Side-chain substitutions in a minibinder against a GNAT family N-acetyltransferase

The target was a GNAT family N-acetyltransferase.

Target sequence: MSLGFALLPTSLTDLETLVQMRIAAMRESLERLGRFDPQRARERFAASFAAERCHFILSDGQPAGFIQSQSHGDHLSLQHLYVLPQFQGRGLGAKALEQLLERSANEQLPIHLDALRGSDSNRFYRRLGFVQVGESEWDIHYVRPADPPRA

Starting minibinder sequence: MIIKMPIRYLPKSNDHRVPVTIYDDEGNELLPLTVYLKASKDVSTPEQVKKAARKYLKVIEPYILKKIQ

A model of the two together, with the target as the first chain:
């Protein structure tokens, strides 16, 4: 079975690795939507990357993807969550969100995210309890209410 | 490499969540990370979980060393 799962902090020197992971994870969806542009994808990621809030997803000692989130005063945001194609379908995305969901419940803060319109990630987020609250030309805006407080 | 935060069992995933902090020789925090280990007969007590976590940390050591240096 699996050896383990880990969330490992990134550093600024990981930018190119993360760019390539994001491109690989999004390629099929963006090609299907006619929007695959690796240079633009790099530029957008670099503008939003925050190494101190970003973690590699390691599955069985292998880099499988990454997650980036941020705490705000009145909500949490999920800014990036990407899993490489060969690691998809194993529940790694939900596992990577575990700490964010726990923080949401403990602090009673909702989680906000944007998902690419028409991508498969929309189904994933809805299954985790995210609810559409709006949309823009490229994205669906989701909010997940905080779970009830634990014990 | 030191496990200094509480280990928590997560019933939904049947995992032990193990927060790990890597410290330098002077006691300064270098790298915080989180390891998740599937619970089993051999990975159940705190001592067993710590042993399994140290074993897994060796598996991901190349990535840990890259982040420290």
């Amino acid at each position: 079975m699996s050896l383990g799962f880990a969330l490992l902090p990134t550093s600024l020197t990981d930018l190119e690795t993360l760019v390539q992971m994001r491109i690989a994870a999004m390629r099929e969806s963006l090609e299907r939507l006619g929007r695959f542009d690796p240079q633009r994808a790099r530029e957008r990621f670099a503008a939003s990357f925050a190494a101190e809030r970003c973690h590699f997803i390691l599955s069985d000692g292998q880099p499988a993807g990454f997650i980036q989130s941020q705490s705000h005063g009145d909500h949490l945001s999920l800014q990036h969550l990407y899993v490489l194609p060969q690691f998809q379908g194993r529940g790694l995305g939900a596992k990577a969100l575990e700490q964010l969901l726990e923080r949401s419940a403990n602090e009673q803060l909702p989680i906000h995210l944007d998902a690419l319109r028409g991508s498969d990630s929309n189904r994933f987020y809805r299954r985790l309890g995210f609810v559409q609250v709006g949309e823009s030309e490229w994205d669906i805006h989701y909010v997940r209410p905080a779970d009830p407080p634990r014990a | 490499m030191i496990i200094k935060m509480p280990i928590r069992y997560l019933p939904k995933s049947n995992d032990h969540r193990v927060p790990v902090t890597i410290y330098d020789d002077e006691g300064n925090e270098l790298l915080p990370l989180t390891v998740y280990l599937k619970a089993s007969k051999d990975v159940s007590t705190p001592e067993q979980v710590k042993k399994a976590a140290r074993k897994y940390l060796k598996v991901i050591e190349p990535y840990i060393l890259k982040k420290i240096q």

All structures and binding effects described here were predicted by a model, and experiments might show something different.

1. The first variant carried the binder substitution L31T, and computed binding went down. Leucine 31, on the binder's third strand, had rested against target P9. Threonine kept that contact, but binder L10, R17 and Y36 each lost an interaction with target E98. The shorter, more polar side chain may have been a poorer partner for the proline ring. The starting sequence remained the working design.

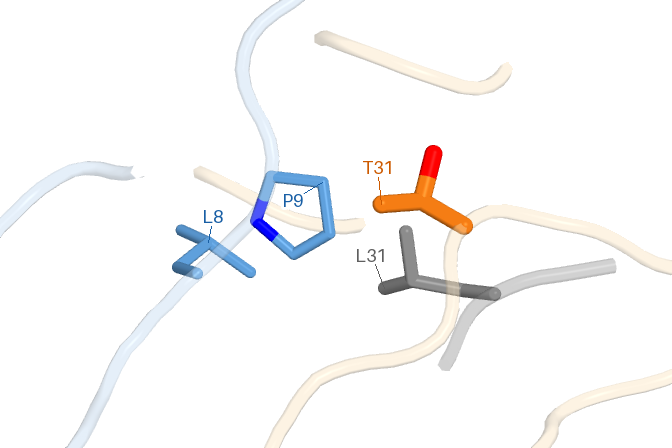
L31T beside target L8 and P9, with the old side chain in gray, the new one in orange and the target's residues in blue. Throughout, dashed lines are the polar contacts of just the one model drawn; the text follows the consensus of the predictions, so the two can differ.

2. With Y56R, in the binder's helix, computed binding fell steeply. Tyrosine had lain against target L3, G4, F5, A6 and D60 and formed hydrogen bonds to the backbone of target G4 and G61. The arginine variant could not be placed reliably on the target. A flexible, charged chain probably could not replace a flat ring that offered both a broad surface and a well-positioned hydroxyl.

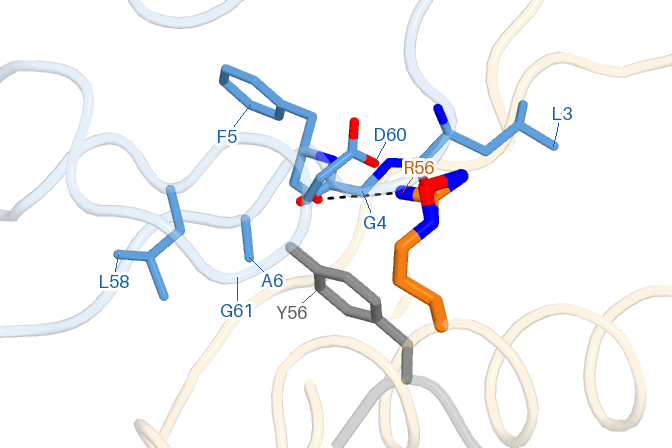
Y56R among target L3, G4, F5, A6, L58, D60 and G61.

3. K12D reversed a charge in a binder loop and raised computed binding. Neither lysine nor aspartate held a lasting contact with the target in this comparison. Elsewhere, binder L10 parted from target E98, and binder K67 from target F56, so the contacts did not explain the gain. This variant became the working design.

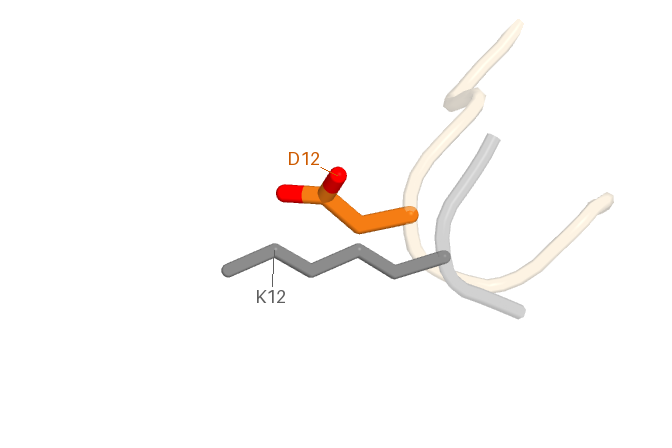
K12D, with no target residue near enough to be drawn.

4. P6A, H16Y and K67Q were made together, and computed binding went up. Binder positions 6 and 16, on the first and second strands, did not engage the target before or after. In the helix, K67 had formed a salt bridge with target D14. Glutamine instead lay against target L8 and T10 and hydrogen-bonded to target D14 and S11, including the serine's backbone. An amide can both donate and accept hydrogen bonds, which may have suited this polar patch, although its contribution was not isolated. All three substitutions were carried forward.

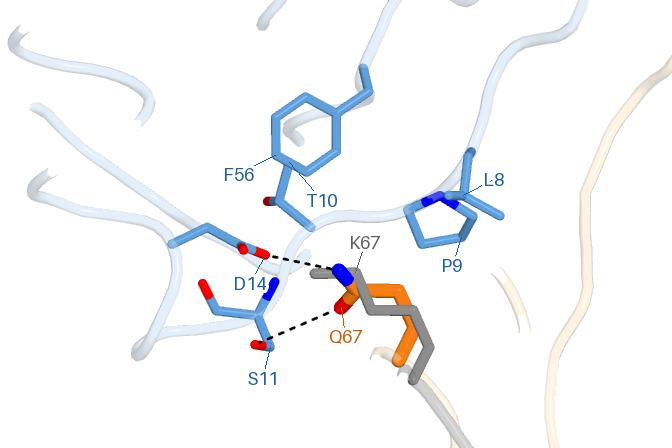
K67Q near target L8, T10, S11 and D14.

5. The reversions A6P and Q67K, with binder Y16 left in place, lowered computed binding sharply. Lysine recovered its salt bridge to target D14 and touched target L8 and F56, but lacked glutamine's hydrogen bonds to target S11. Binder P6 had no regular partner on the target, though proline can disturb a strand by removing a backbone hydrogen-bond donor. The result supported binder A6, Q67 or both, and the working design kept them.

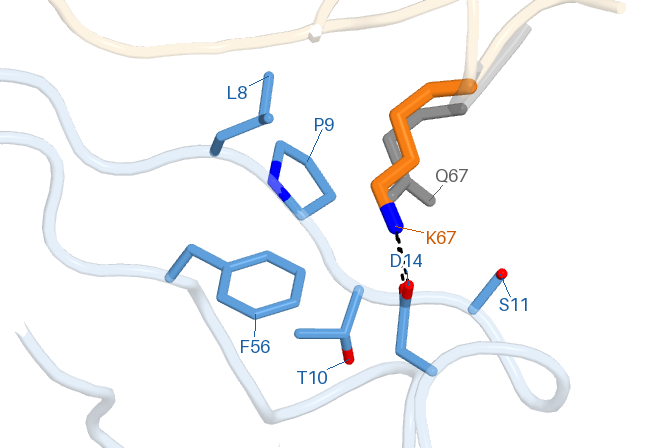
Q67K near target L8, S11, D14 and F56.

6. Pairing L10R on the first strand with R17S on the second brought a large drop in computed binding. Binder R17 had formed salt bridges with target E98 and E102, which serine could not do. The new R10 took over both bridges in place of leucine's contact with E98, but it also came close to the positive charge of target K95. Binder Y36 lost its hydrogen bond to E98. The position from which an arginine reached these glutamates thus appeared to matter, though either substitution could have caused the loss.

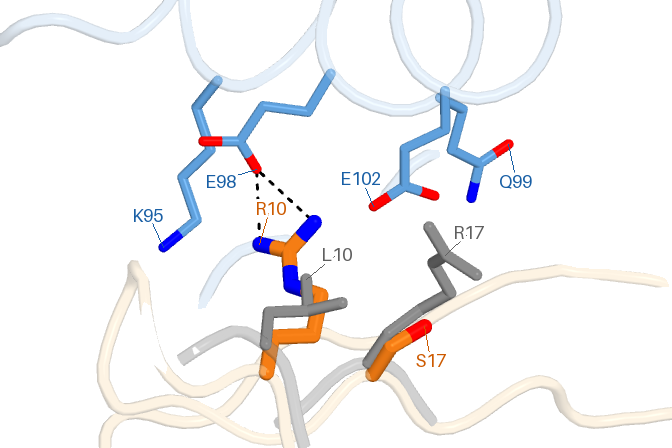
L10R and R17S with target K95, E98, Q99 and E102.

7. V35W, on the third strand, sent computed binding far down. Valine had only grazed target F5 and A6, whereas tryptophan pressed against A6 and hydrogen-bonded to the backbone of target L3. Meanwhile binder L10, R17 and Y36 each lost an interaction with target E98. The bulky indole may have won its local contacts by shifting the binder's sheet away from a better fit.

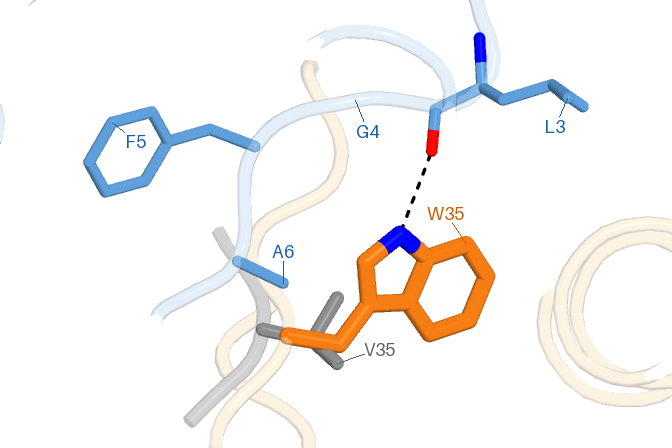
V35W next to target L3, G4, F5 and A6.

8. When L33A was introduced on the same strand, computed binding decreased greatly. Leucine had nestled against target L8, but alanine made only glancing contact with target L7 and L8. New contacts from binder P32 to target P9 and from binder V59 to target L3 came with losses at binder L10 and I60. A methyl group was probably too small to cover the nonpolar surface of target L8.

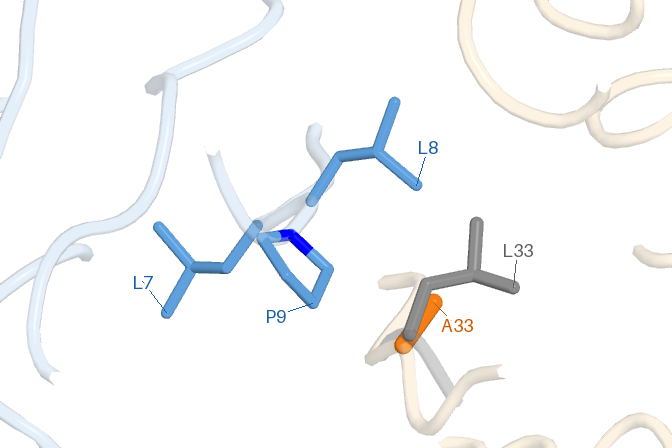
L33A opposite target L7, L8 and P9.

9. Under L33K, computed binding dropped heavily. No dependable arrangement of the complex emerged, so lysine's contacts could not be compared with those of leucine at target L8. Taken with the alanine result, this suggested that length alone was insufficient and that the site favored hydrophobic bulk, since burying a charged amine is costly.

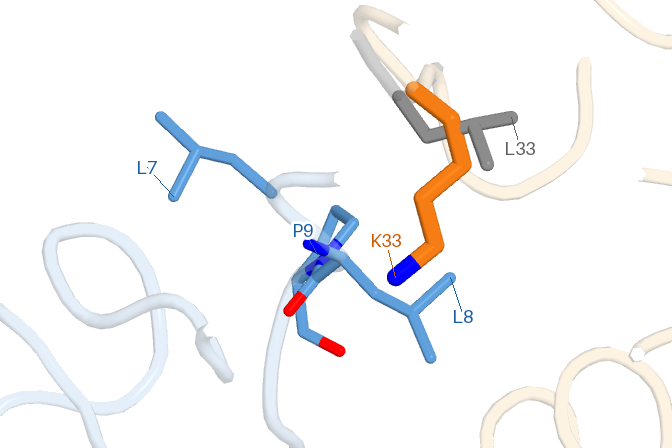
L33K laid onto the working design's pose, with target L7, L8 and P9.

10. The next variant combined D15E with Q67R, and computed binding declined. On the second strand, binder D15 had been at the edge of contact with target K95, and the longer glutamate formed a salt bridge to it. Binder R67 bridged to target D14, stayed against target L8 and hydrogen-bonded to the backbone of target P9, but gave up glutamine's contacts with target T10 and S11. Exposed ion pairs often yield little once the cost of shedding water is paid, which may have applied here.

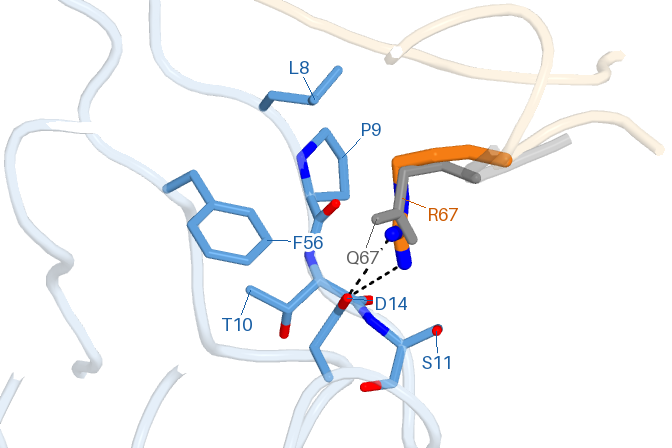
Q67R alongside target L8, P9, T10, S11 and D14.

11. D15E and Q67R were then joined by Q48E, and computed binding went down relative to the working design. Position 48, in the binder's helix, had no consistent target partner in either form. The salt bridges to target K95 and D14 reappeared, while binder R67 now leaned on target F56 rather than L8. Binder Y56 lost its hydrogen bond to the backbone of target G4. Again, the added charge pairs did not seem to repay what was lost.

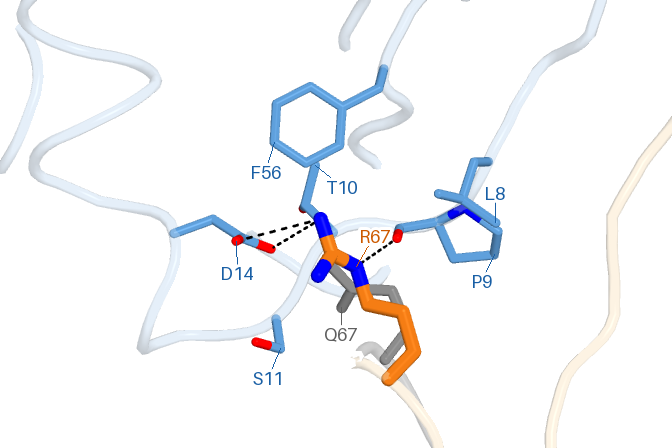
Q67R with target L8, P9, D14 and F56.

12. L31M reduced computed binding by a wide margin. Methionine reached target L8 as well as P9, leucine's partner, but binder L10 left target E98 and binder Y56 lost its hydrogen bond to target G4. As with threonine at this position, the local contact survived while distant ones suffered. Leucine's particular shape may have helped to seat the third strand.

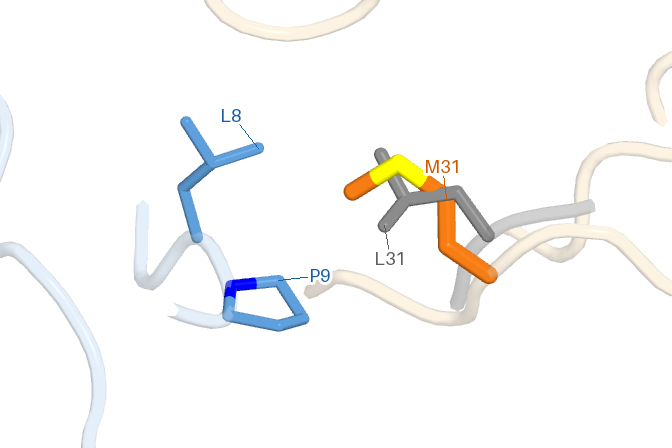
L31M beside target L8 and P9.

13. With D12R and P19N, computed binding rose. In the working design, binder D12 had by then acquired a salt bridge to target R150, which arginine gave up without finding another partner. On the second strand, N19 lightly brushed target Q99, where proline had made no lasting contact, and binder R17 settled against Q99 too. Removing proline may have let the strand sit better, but the two substitutions were not tested separately. Both entered the working design.

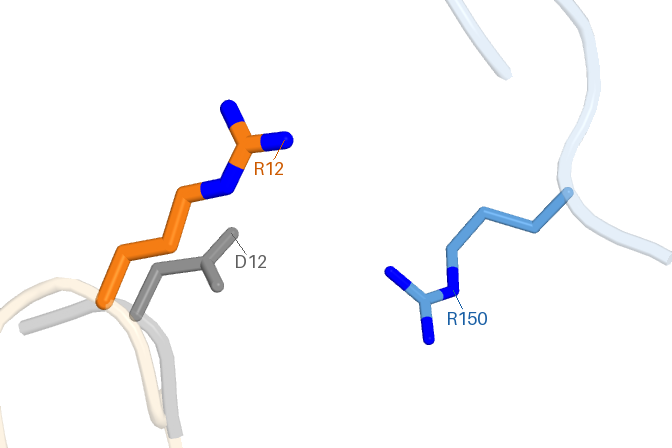
D12R with target R150.

14. L31V, P32T and I68L together took computed binding far lower. Binder V31 still met target P9, T32 skimmed it as proline had, and helix position 68 remained without a regular partner. Binder I60 and Q67 even gained contacts, so the interface offered no clear explanation. The result was consistent with a preference for leucine at binder position 31, without establishing it as the cause.

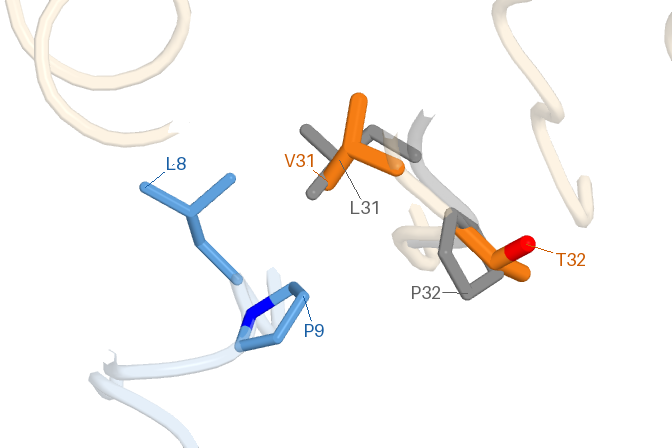
L31V and P32T near target L8 and P9.

15. L37M left computed binding essentially unchanged. Leucine, on the third strand, had made marginal contact with target L3 and G4, and methionine did so with L3 alone. A residue so lightly involved could apparently be exchanged for a nonpolar one of similar size. The working design retained leucine.

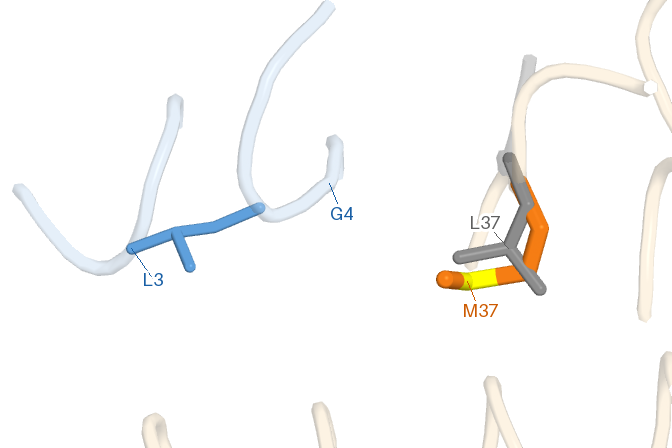
L37M next to target L3 and G4.

16. After D15N and L37F, computed binding was much lower. Binder D15 formed a salt bridge with target K95 in the current working design, and neutral asparagine lost it. Binder F37 only grazed target L3, while binder R17 lost its salt bridge, and Y36 its hydrogen bond, to target E98. The missing charge, the larger ring or both could have been responsible.

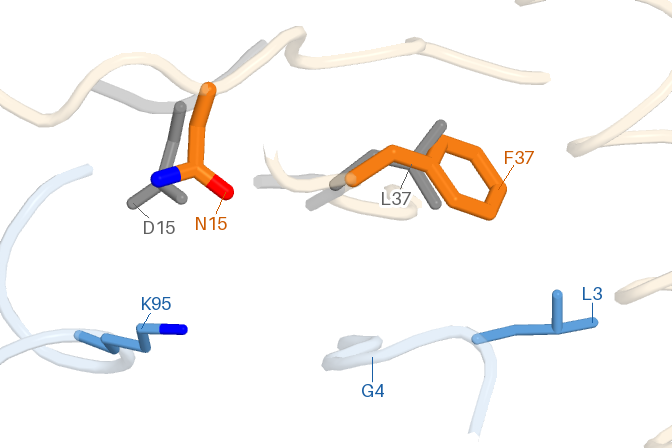
L37F and D15N with target L3, G4 and K95.

17. A variant bearing N19Q, P32D and I64Q showed a steep fall in computed binding. The faint contacts of binder N19 with target Q99 and of binder I64, in the helix, with target L8 disappeared. Binder D32 stayed at the fringe of target P9, and binder R17 lost both its bridge to target E98 and its contact with Q99. Polar groups near the nonpolar target L8 and P9 may have been unfavorable, but no single substitution could be blamed.

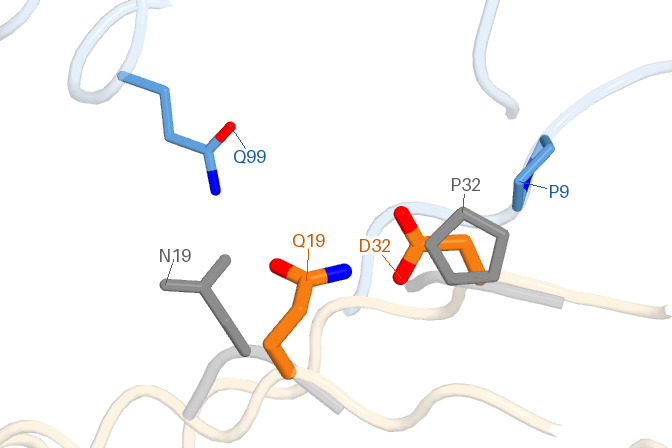
P32D and N19Q with target P9 and Q99.

18. Y16H and N19L, both on the second strand, moved computed binding down. Binder position 16 had no persistent target contact with either ring, and L19 brushed target Q99 much as asparagine had. Binder Y56 lost its contact with target F5, but nothing at the substituted sites accounted for the decline.

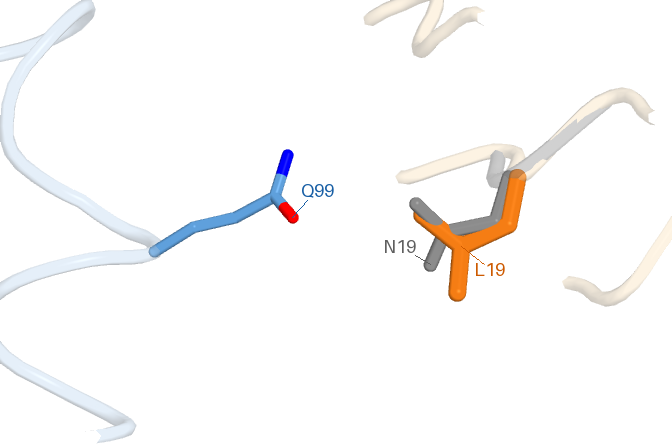
N19L beside target Q99.

19. Y36H, V59S and Q67S were introduced together, and computed binding fell greatly. Binder Y36 had paired its backbone with target F5, rested against target F5 and E98, and hydrogen-bonded to target E98 and Q99. In the helix, V59 had skimmed target L3 and G61, while Q67 had met target L8, T10 and D14. The variant's position on the target was too uncertain to interpret. All three replacements were smaller and may have failed to reach these partners.

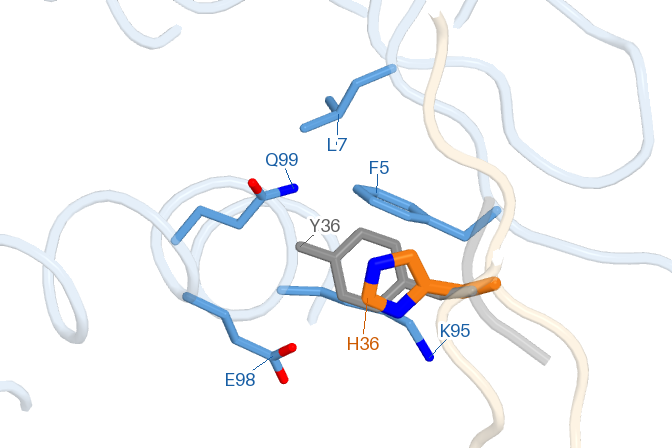
Y36H among target F5, L7, K95, E98 and Q99.

The best design overall was variant 13, whose computed binding stood far above that of the starting minibinder. It differed from the start by P6A, K12R, H16Y, P19N and K67Q, and its interface was predicted with confidence.

Final sequence: MIIKMAIRYLPRSNDYRVNVTIYDDEGNELLPLTVYLKASKDVSTPEQVKKAARKYLKVIEPYILKQIQ

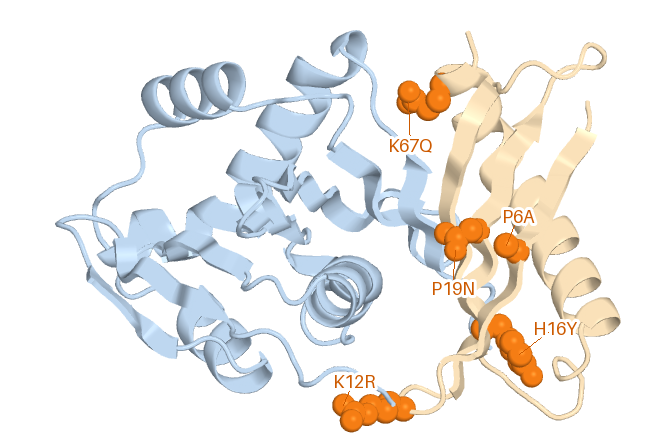
The whole final complex, with the target in pale blue, the binder in pale orange and the side chains that differ from the start as orange spheres.

The predictions favored a binder whose third strand paired with a target strand, through backbone hydrogen bonds from binder T34 and Y36 to target L7 and F5. Beside this pairing they preferred leucine at binder positions 31 and 33, covering target P9 and L8, while the ring and hydroxyl of binder Y36 linked the target's strand to its helix. In the binder's helix, they favored the aromatic Y56 against the target stretches L3 to A6 and L58 to G61. Binder I60 and Y63 added contact with target L58, although neither was varied.

Around this core, the predictions favored arginine at binder position 17 facing target E98 and E102, with leucine at binder position 10 and aspartate at 15, the latter near target K95. Glutamine at binder position 67 accompanied the better designs, as did the absence of proline at strand positions 6 and 19. These preferences were less certain because they came from combined substitutions. In the final model, binder R8 and K66 also formed salt bridges with target E102 and D14, respectively.

The predictions disfavored positive charge at binder positions 33 and 56, a small residue at 33, a bulky ring at 35 and every tested departure from leucine at 31. A new salt bridge or a wider local contact was no assurance of higher computed binding, and every variant in which binder R17 lost its salt bridge or Y36 its hydrogen bond to target E98 fared worse.